Mutations at the interface of a nanobody with acylphosphatase

An exposed tryptophan, set on a helix between acidic residues and next to a β-strand, marks the site on the target, an acylphosphatase from Gammaproteobacteria. The binder is a nanobody (VHH). All structures and binding effects described here are computed predictions, not measurements.

Target sequence: MTKRTIRVRVSGHVQGVGYREFVRRHAERWGLTGHAINQDDGAVEVIACGEATAIAELIDLLWEGPPAADVIEVSVEEATLIAPASFTTS

Starting nanobody sequence: QVQLVETGGGLVQTGGSLRLSCKASGRTDSIYAVGWFRQAPGKERDFVAKIRWSSGSTTYADSVKGRFTISRDNASNMVYLLMNNLKPEDTAVYYCAALVERIITPRTSIFRIYWGQGTQVTVSS

Backbone model:
């Protein structure tokens, strides 16, 4: 059993297109906790914590996005500090 | 760093089949996944199918499940989309896209999306 926490920055046309809710819905289905937060520069930050296999599924999902999104780049960093109880958006 | 070229588009009748091909070249050893997207005139670009490079795991949009099959040829860096039982609503420009991983540090990776130029698929009724 291997838990991971990642911090992700998603850039492109990803705000105002339902991206955060798209991520939250799938994260909850896979048992991931964390958040998806709009950033001032137009990116979305995703923090996700859970099983390594679920994290891999999330990474695959992030470049799809909902129909209106246009993902250019996804930056993934391993993180060690935050273990939230649920998955939220803001 | 990665170039993608799509081929295999064309005009086909309803119920017909086409196979799209995507040739990846350049720094292909870092490909994480390849997928197909499509965009019909006046519509947003939609996900169609993807395949994880290392595992071969596949994912499909609900609208194409059971009709389309994505596959890869390990030896040639080719990805295929076999499209069966085509319908007029499948008419679109189909784009191949590659998700390429660059490891920046042991703890940090950047994934970038590279796009092909697209190939037209037209399904006549």
């Amino acid at each position: 059993m291997t838990k991971r926490t990642i911090r992700v920055r998603v850039s492109g046309h990803v705000q105002g297109v339902g991206y955060r809710e798209f991520v939250r819905r799938h994260a909850e289905r896979w048992g991931l906790t964390g958040h998806a937060i709009n950033q001032d520069d137009g990116a979305v930050e995703v923090i996700a914590c859970g099983e390594a296999t679920a994290i891999a599924e999330l990474i695959d999902l992030l470049w799809e996005g909902p129909p209106a999104a246009d993902v250019i780049e996804v930056s993934v960093e391993e993180a060690t500090l935050i273990a939230p109880a649920s998955f939220t958006t803001s | 760093q990665v170039q993608l070229v799509e081929t295999g588009g064309g005009l086909v009748q309803t119920g017909g089949s086409l196979r799209l091909s995507c040739k990846a070249s350049g720094r292909t050893d870092s490909i994480y996944a390849v997928g197909w997207f499509r965009q019909a005139p006046g519509k947003e670009r939609d996900f169609v199918a993807k395949i994880r490079w290392s595992s071969g795991s596949t994912t499909y949009a609900d609208s194409v499940k059971g009709r389309f099959t994505i596959s890869r040829d390990n030896a040639s860096n080719m990805v295929y989309l076999l499209m069966n039982n085509l319908k007029p609503e499948d008419t679109a420009v189909y784009y191949c896209a590659a998700l390429v991983e660059r490891i920046i540090t042991p703890r940090t990776s950047i994934f970038r999306i590279y796009w092909g130029q697209g190939t037209q698929v037209t399904v006549s009724s």

Numbering is sequential along each chain and follows no antibody scheme. In the starting model, nanobody residues Ala33, Phe37, Lys50, Leu99 and Ile113 surround the target's Trp63. Lys50 and Arg52, in the CDR2 loop, form salt bridges with target Glu64 and Asp60, respectively. CDR3 pairs backbone to backbone with the target strand from Ile72 to Glu78. Each round mutates the parent sequence, meaning the best nanobody so far, and is compared with it.

Round 1. Tyr32Phe/Ala97Met/Ile113Val is a poorer predicted binder. In the parent sequence, Tyr32 of CDR1 rests on target Ile59, while in CDR3 Ala97 grazes target Trp63 and Ile113 lies against target Trp63 and Val71. The mutant cannot be placed reliably on the target, so its contacts are unknown and no single mutation can be blamed.

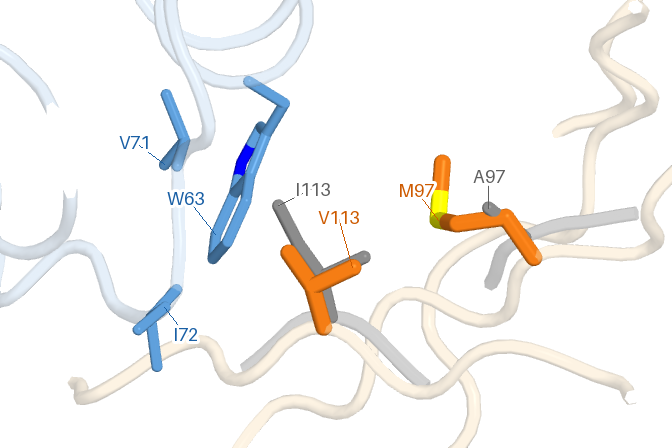
Ile113Val and Ala97Met, with old side chains in gray, new ones in orange, and target Trp63, Val71 and Ile72 in blue. In every panel, a dashed line is a polar contact in that particular model; only those that persist from model to model count as bonds in the text.

Round 2. Ile110Val leaves predicted binding about the same. The smaller CDR3 side chain still meets target Glu73 and Ser75, suggesting that isoleucine's extra carbon adds little. A salt bridge from framework Arg45 to target Asp70 disappears without evident cost. The mutation is not kept.

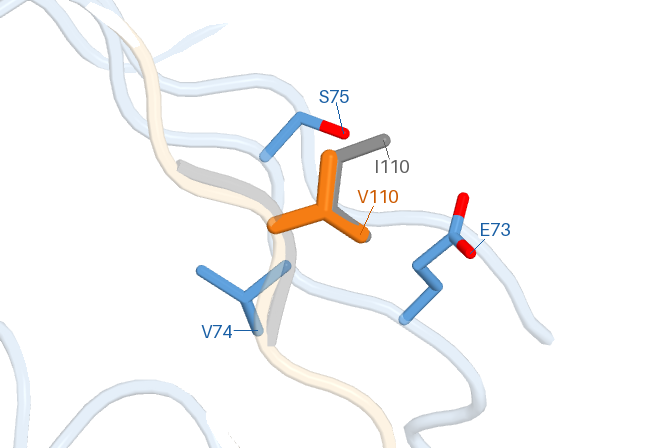
Ile110Val beside target Glu73, Val74 and Ser75.

Round 3. Thr108Asn gives a comparable predicted binder, and the parent sequence stands. This CDR3 threonine only brushes target Val76 and Glu77, and asparagine is similarly peripheral, with a faint additional approach to target Ser75.

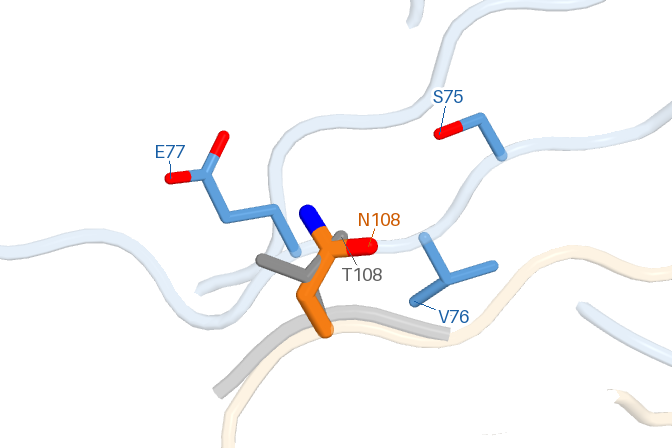
Thr108Asn near target Ser75, Val76 and Glu77.

Round 4. With Tyr32Ile, the nanobody is neither a better nor a poorer predicted binder. Isoleucine gives up the tyrosine's contact with target Ile59 and finds no lasting replacement, so that contact appears to be worth little. Tyr32 stays.

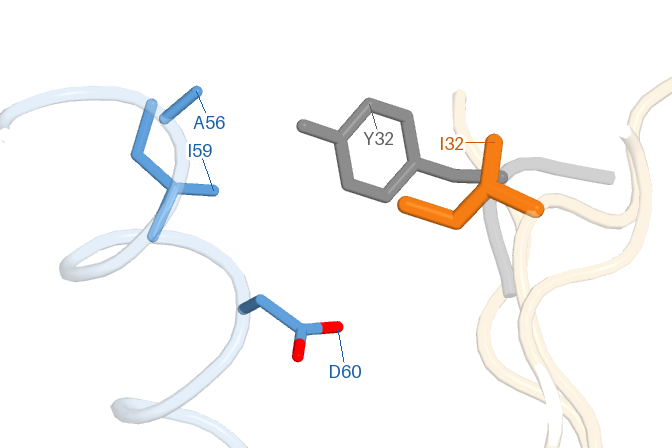
Tyr32Ile with target Ala56, Ile59 and Asp60.

Round 5. Arg112Lys makes no appreciable difference to predicted binding and is not adopted. Lysine at this CDR3 position still lies against target Glu73 but no longer forms a salt bridge with it, while the nanobody's Arg52 gains packing against target Asp60. The lost charge pair may contribute little, as is common where water competes for both partners.

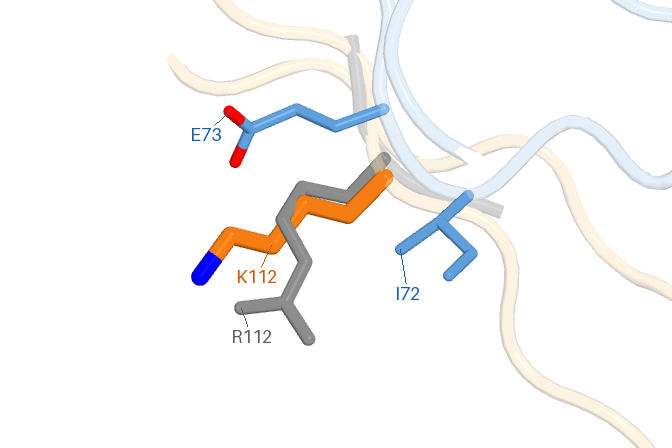
Arg112Lys next to target Ile72 and Glu73.

Round 6. Ala98Pro/Arg107Gly/Ile110Asn is a far poorer predicted binder. Before these CDR3 mutations, Ala98 skims target Trp63, Arg107 pairs with the backbone of target Glu78, and Ile110 sits on target Glu73 and Ser75. Afterward, no dependable model of the complex emerges. Proline restricts a backbone, glycine loosens it and asparagine removes nonpolar surface, so any of them could be responsible.

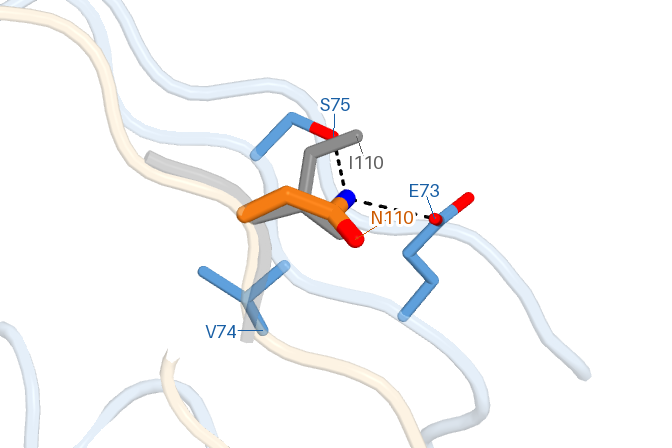
Ile110Asn alongside target Glu73, Val74 and Ser75.

Round 7. Ser109Thr yields a better predicted binder and enters the parent sequence. Both residues hydrogen-bond through their backbone to target Val76, and the new interaction is elsewhere, a hydrogen bond from the nanobody's Tyr32 to target Asp60. The β-branched threonine may favor the extended shape of this CDR3 segment, but its own contacts do not explain the gain.

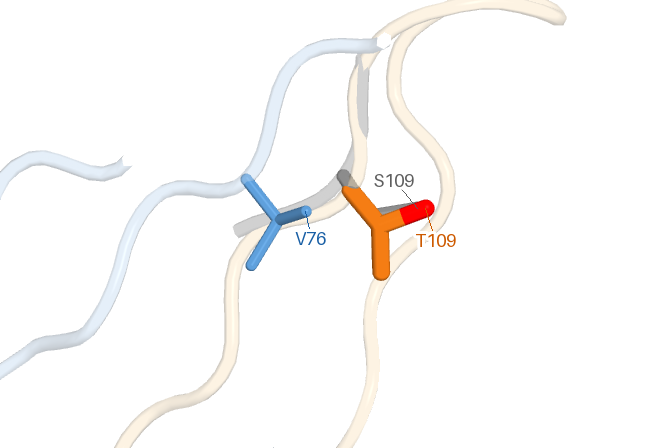
Ser109Thr with target Val76.

Round 8. Leu99Met is a better predicted binder and is carried forward. Methionine, like leucine, packs against target Trp63 from CDR3. Elsewhere in the nanobody, Arg112 gains packing with target Glu73 and Phe37 loses touch with the tryptophan. A flexible, sulfur-containing side chain may fit the indole ring more closely than a branched one.

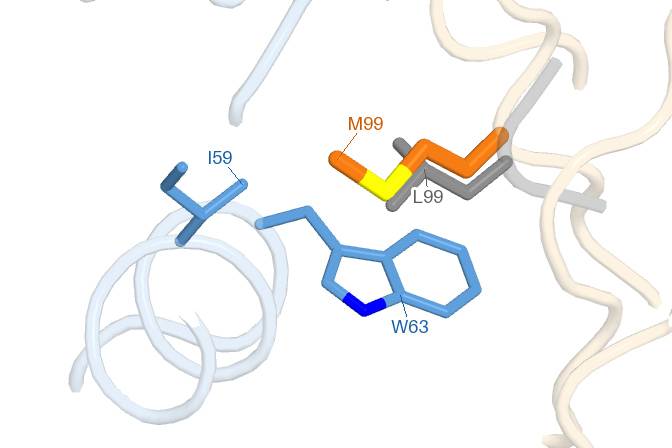
Leu99Met beside target Ile59 and Trp63.

Round 9. Met99Gly makes the nanobody a poorer predicted binder. With no side chain, position 99 keeps only marginal contact with target Trp63. Together with round 8, this suggests that nonpolar cover of the ring is useful here, and Met99 is retained.

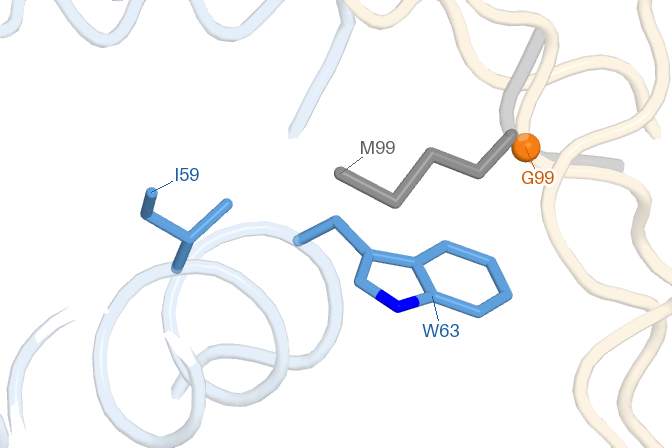
Met99Gly beside target Ile59 and Trp63.

Round 10. Lys50Arg/Thr109Met/Phe111Met produces a much poorer predicted binder. Arg50 preserves the contact with target Trp63 and the salt bridge to target Glu64, but lacks lysine's hydrogen bond to the backbone of target Asp60. Both methionines maintain the strand pairing. However, Phe111 spans target Ile59, Val74 and Val76, whereas Met111 packs against Ile59 alone. Thinner coverage of this hydrophobic patch is a plausible cause, although the mutations are not tested separately.

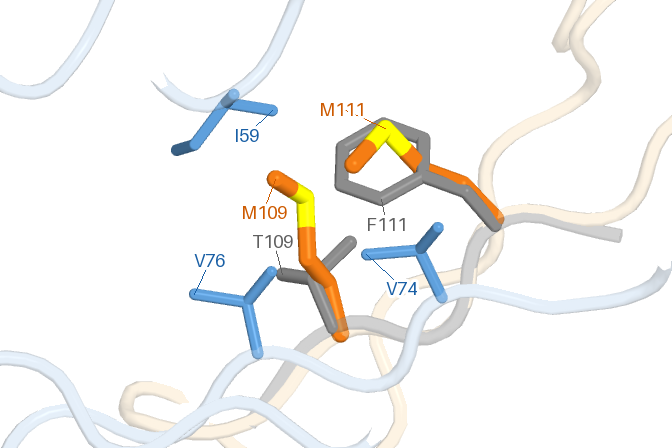
Phe111Met and Thr109Met with target Ile59, Val74 and Val76.

Round 11. The charge reversal Arg52Glu is a far poorer predicted binder. The salt bridge to target Asp60 gives way to a close approach of negative charges. The nanobody's Lys50 also loses its hydrogen bond to the backbone of target Asp60 and its salt bridge to target Glu64. Repulsion probably unsettles the wider hold of CDR2 on this acidic helix.

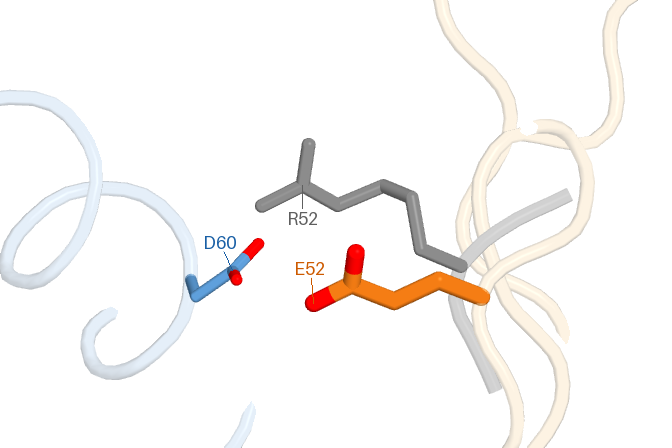
Arg52Glu near target Asp60.

Round 12. Arg107Pro results in a much poorer predicted binder. Proline still touches target Glu78, but arginine's hydrogen bonds to that residue's backbone are gone. Proline has no hydrogen-bond donor and constrains the chain, which likely frays this end of the strand pairing.

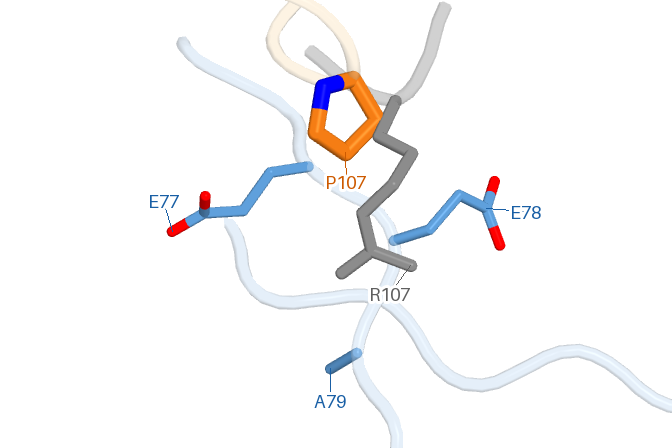
Arg107Pro with target Glu77, Glu78 and Ala79.

Round 13. Ala33Leu/Val34Met/Ile110Val is a far better predicted binder and becomes the parent sequence. In CDR1, Leu33 reaches target Asp60 as well as Trp63, whereas alanine meets only the tryptophan. The nanobody's Phe37 and Ala97 also close onto that ring, while Ile113 leaves target Val71. Met34, like valine, hardly reaches Trp63, and Val110 keeps the contacts with target Glu73 and Ser75. Since Ile110Val alone is neutral in round 2, the CDR1 pair is the likelier source of the gain, perhaps through tighter enclosure of the tryptophan, but neither member is isolated.

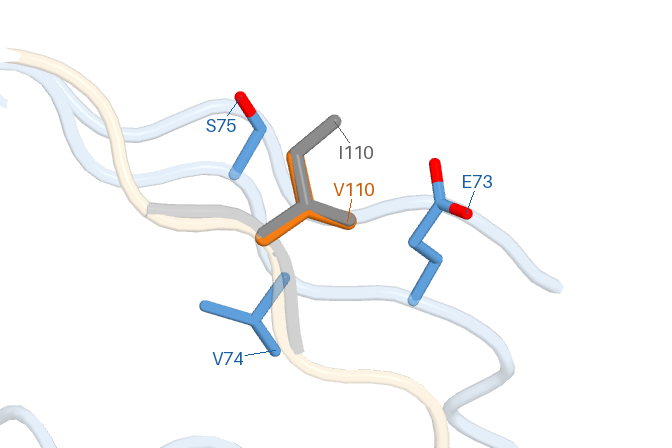
Ile110Val with target Glu73, Val74 and Ser75.

Round 14. Tyr32Met gives a poorer predicted binder. The tyrosine now both hydrogen-bonds to and leans on target Asp60, while methionine makes no persistent contact. Replacing it is harmless in round 4, before that hydrogen bond appears, so its value seems to depend on engaging the aspartate.

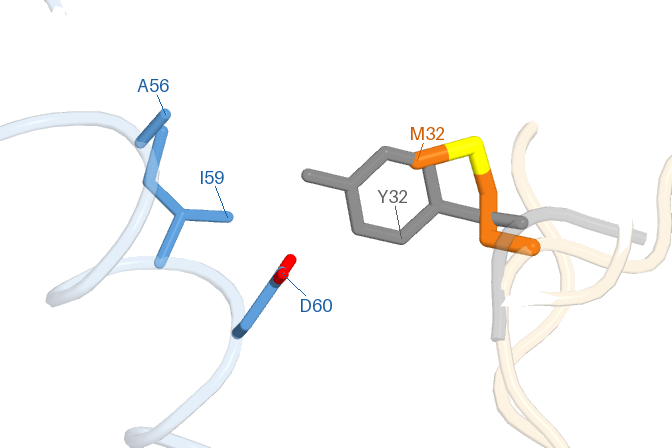
Tyr32Met near target Ala56, Ile59 and Asp60.

Round 15. The reversion Thr109Ser is an about equally good predicted binder, and Thr109 stays. The backbone hydrogen bond to target Val76 persists, and the nanobody's Tyr32 picks up contact with target Ile59. Threonine's advantage in round 7 therefore appears to depend on the surrounding sequence.

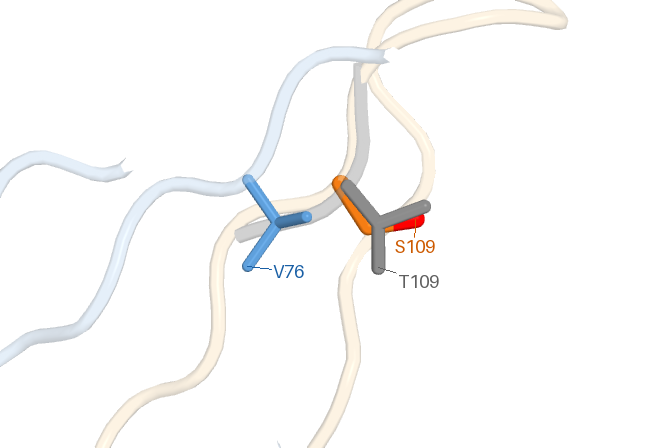
Thr109Ser beside target Val76.

Round 16. With Phe111Val, the nanobody is a far poorer predicted binder. Phenylalanine bridges Ile59 on the target helix and Val74 and Val76 on the target strand, whereas the mutant has no trustworthy placement. Valine suits β-strands and is hydrophobic, so the likely problem is its short reach. This single mutation also supports the reading of round 10.

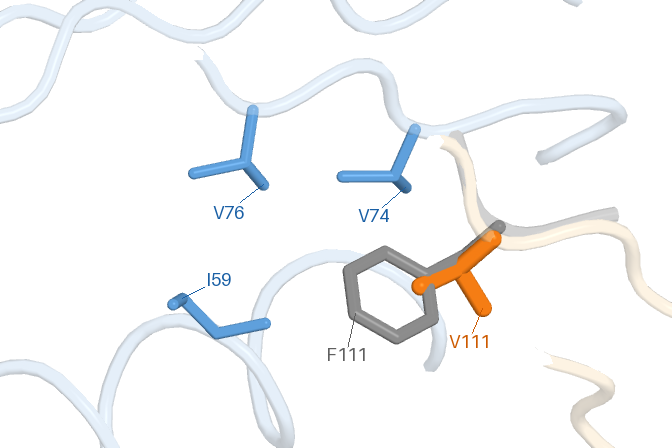
Phe111Val with target Ile59, Val74 and Val76.

Round 17. Ser30Gly/Leu33Ala/Thr109Gln is a much poorer predicted binder. Position 30 in CDR1 has no stable target contact in either form, and Gln109 keeps the backbone bond to target Val76. Ala33 still touches target Trp63 but not Asp60. The nanobody's Phe37 also leaves the tryptophan, and Arg112 loses its salt bridge to target Glu73. The pattern fits a role for leucine's bulk, though the other mutations may contribute.

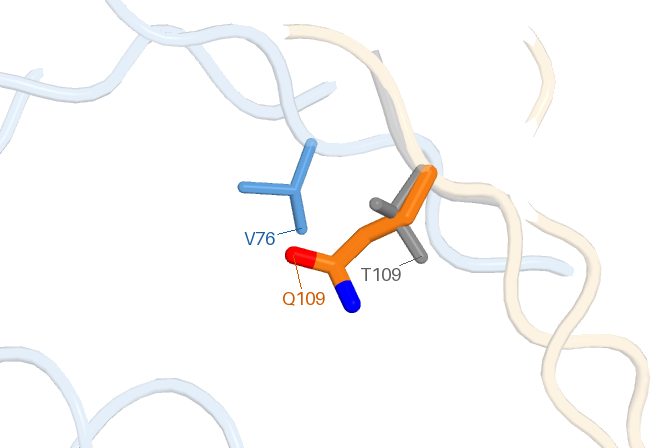
Thr109Gln next to target Val76.

Round 18. Leu33Tyr makes a far poorer predicted binder. Tyrosine retains packing with target Asp60 and Trp63 and even adds a hydrogen bond to the aspartate, but the neighboring Tyr32 of the nanobody no longer packs there. These contacts do not readily explain so large a loss. The rigid ring may be too big for a space that leucine fits.

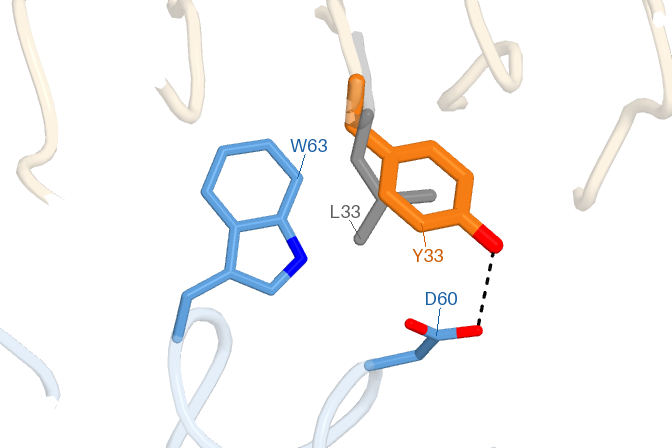
Leu33Tyr beside target Asp60 and Trp63.

Round 19. Leu33Gly/Met34Val/Thr109Ser yields a much poorer predicted binder. Gly33 loses target Asp60 and scarcely reaches Trp63, while contacts at positions 34 and 109 are unchanged. The nanobody's Phe37 and Ala97 stop packing against the tryptophan, and its Arg112 loses the salt bridge to target Glu73. Because Thr109Ser alone is neutral, the CDR1 mutations are the probable cause, with the contacts pointing toward position 33.

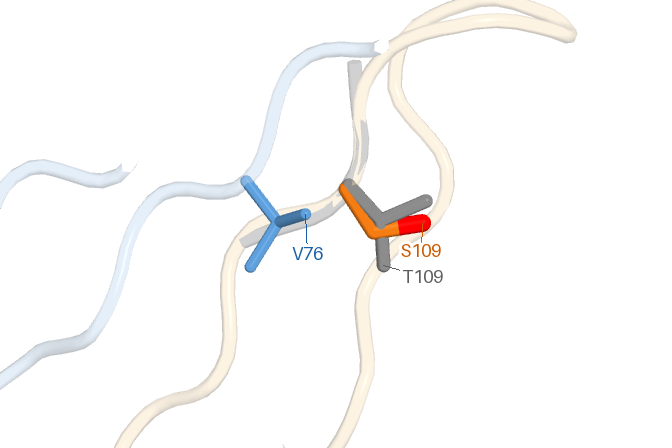
Thr109Ser with target Val76.

The best design overall is that of round 13, which carries Ala33Leu/Val34Met/Leu99Met/Ser109Thr/Ile110Val and is a far better predicted binder than the starting nanobody. Its interface is modelled with confidence.

Final nanobody sequence: QVQLVETGGGLVQTGGSLRLSCKASGRTDSIYLMGWFRQAPGKERDFVAKIRWSSGSTTYADSVKGRFTISRDNASNMVYLLMNNLKPEDTAVYYCAAMVERIITPRTTVFRIYWGQGTQVTVSS

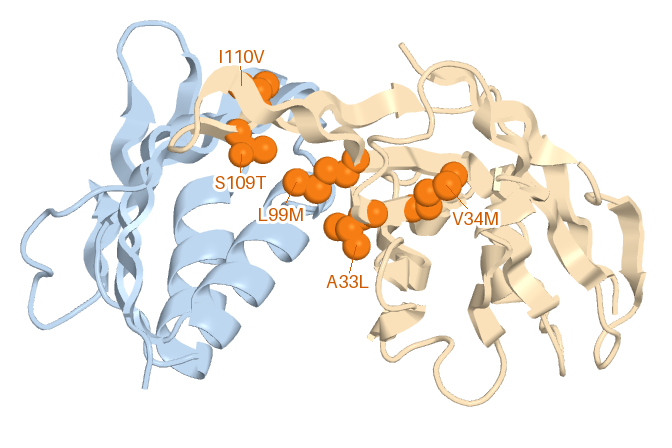
The whole final complex, with the target in pale blue, the nanobody in pale orange and the side chains that differ from the start as orange spheres.

The predictions favor a binder that encloses target Trp63 in well-fitted nonpolar side chains. Leu33 and Met99 do this alongside Phe37, Ala97 and Ile113. Position 33 appears to need a medium-sized aliphatic residue: tyrosine is strongly disfavored, as are the combinations containing alanine or glycine. Against the target's acidic Asp60 and Glu64, the models favor positive charges and hydrogen-bond donors, supplied by the nanobody's Lys50, Arg52 and Tyr32.

Along the target strand, the favored arrangement is an extended CDR3 that pairs through the backbones of residues 107, 109, 111 and 113, with a large aromatic side chain at 111 covering target Ile59, Val74 and Val76. Conservative mutations at binder positions 108, 109, 110 and 112 are tolerated. For predicted binding, the changes to avoid are a negative charge at 52, glycine at 99, proline at 107, a smaller side chain at 111, and removal of Tyr32 once it bonds to target Asp60.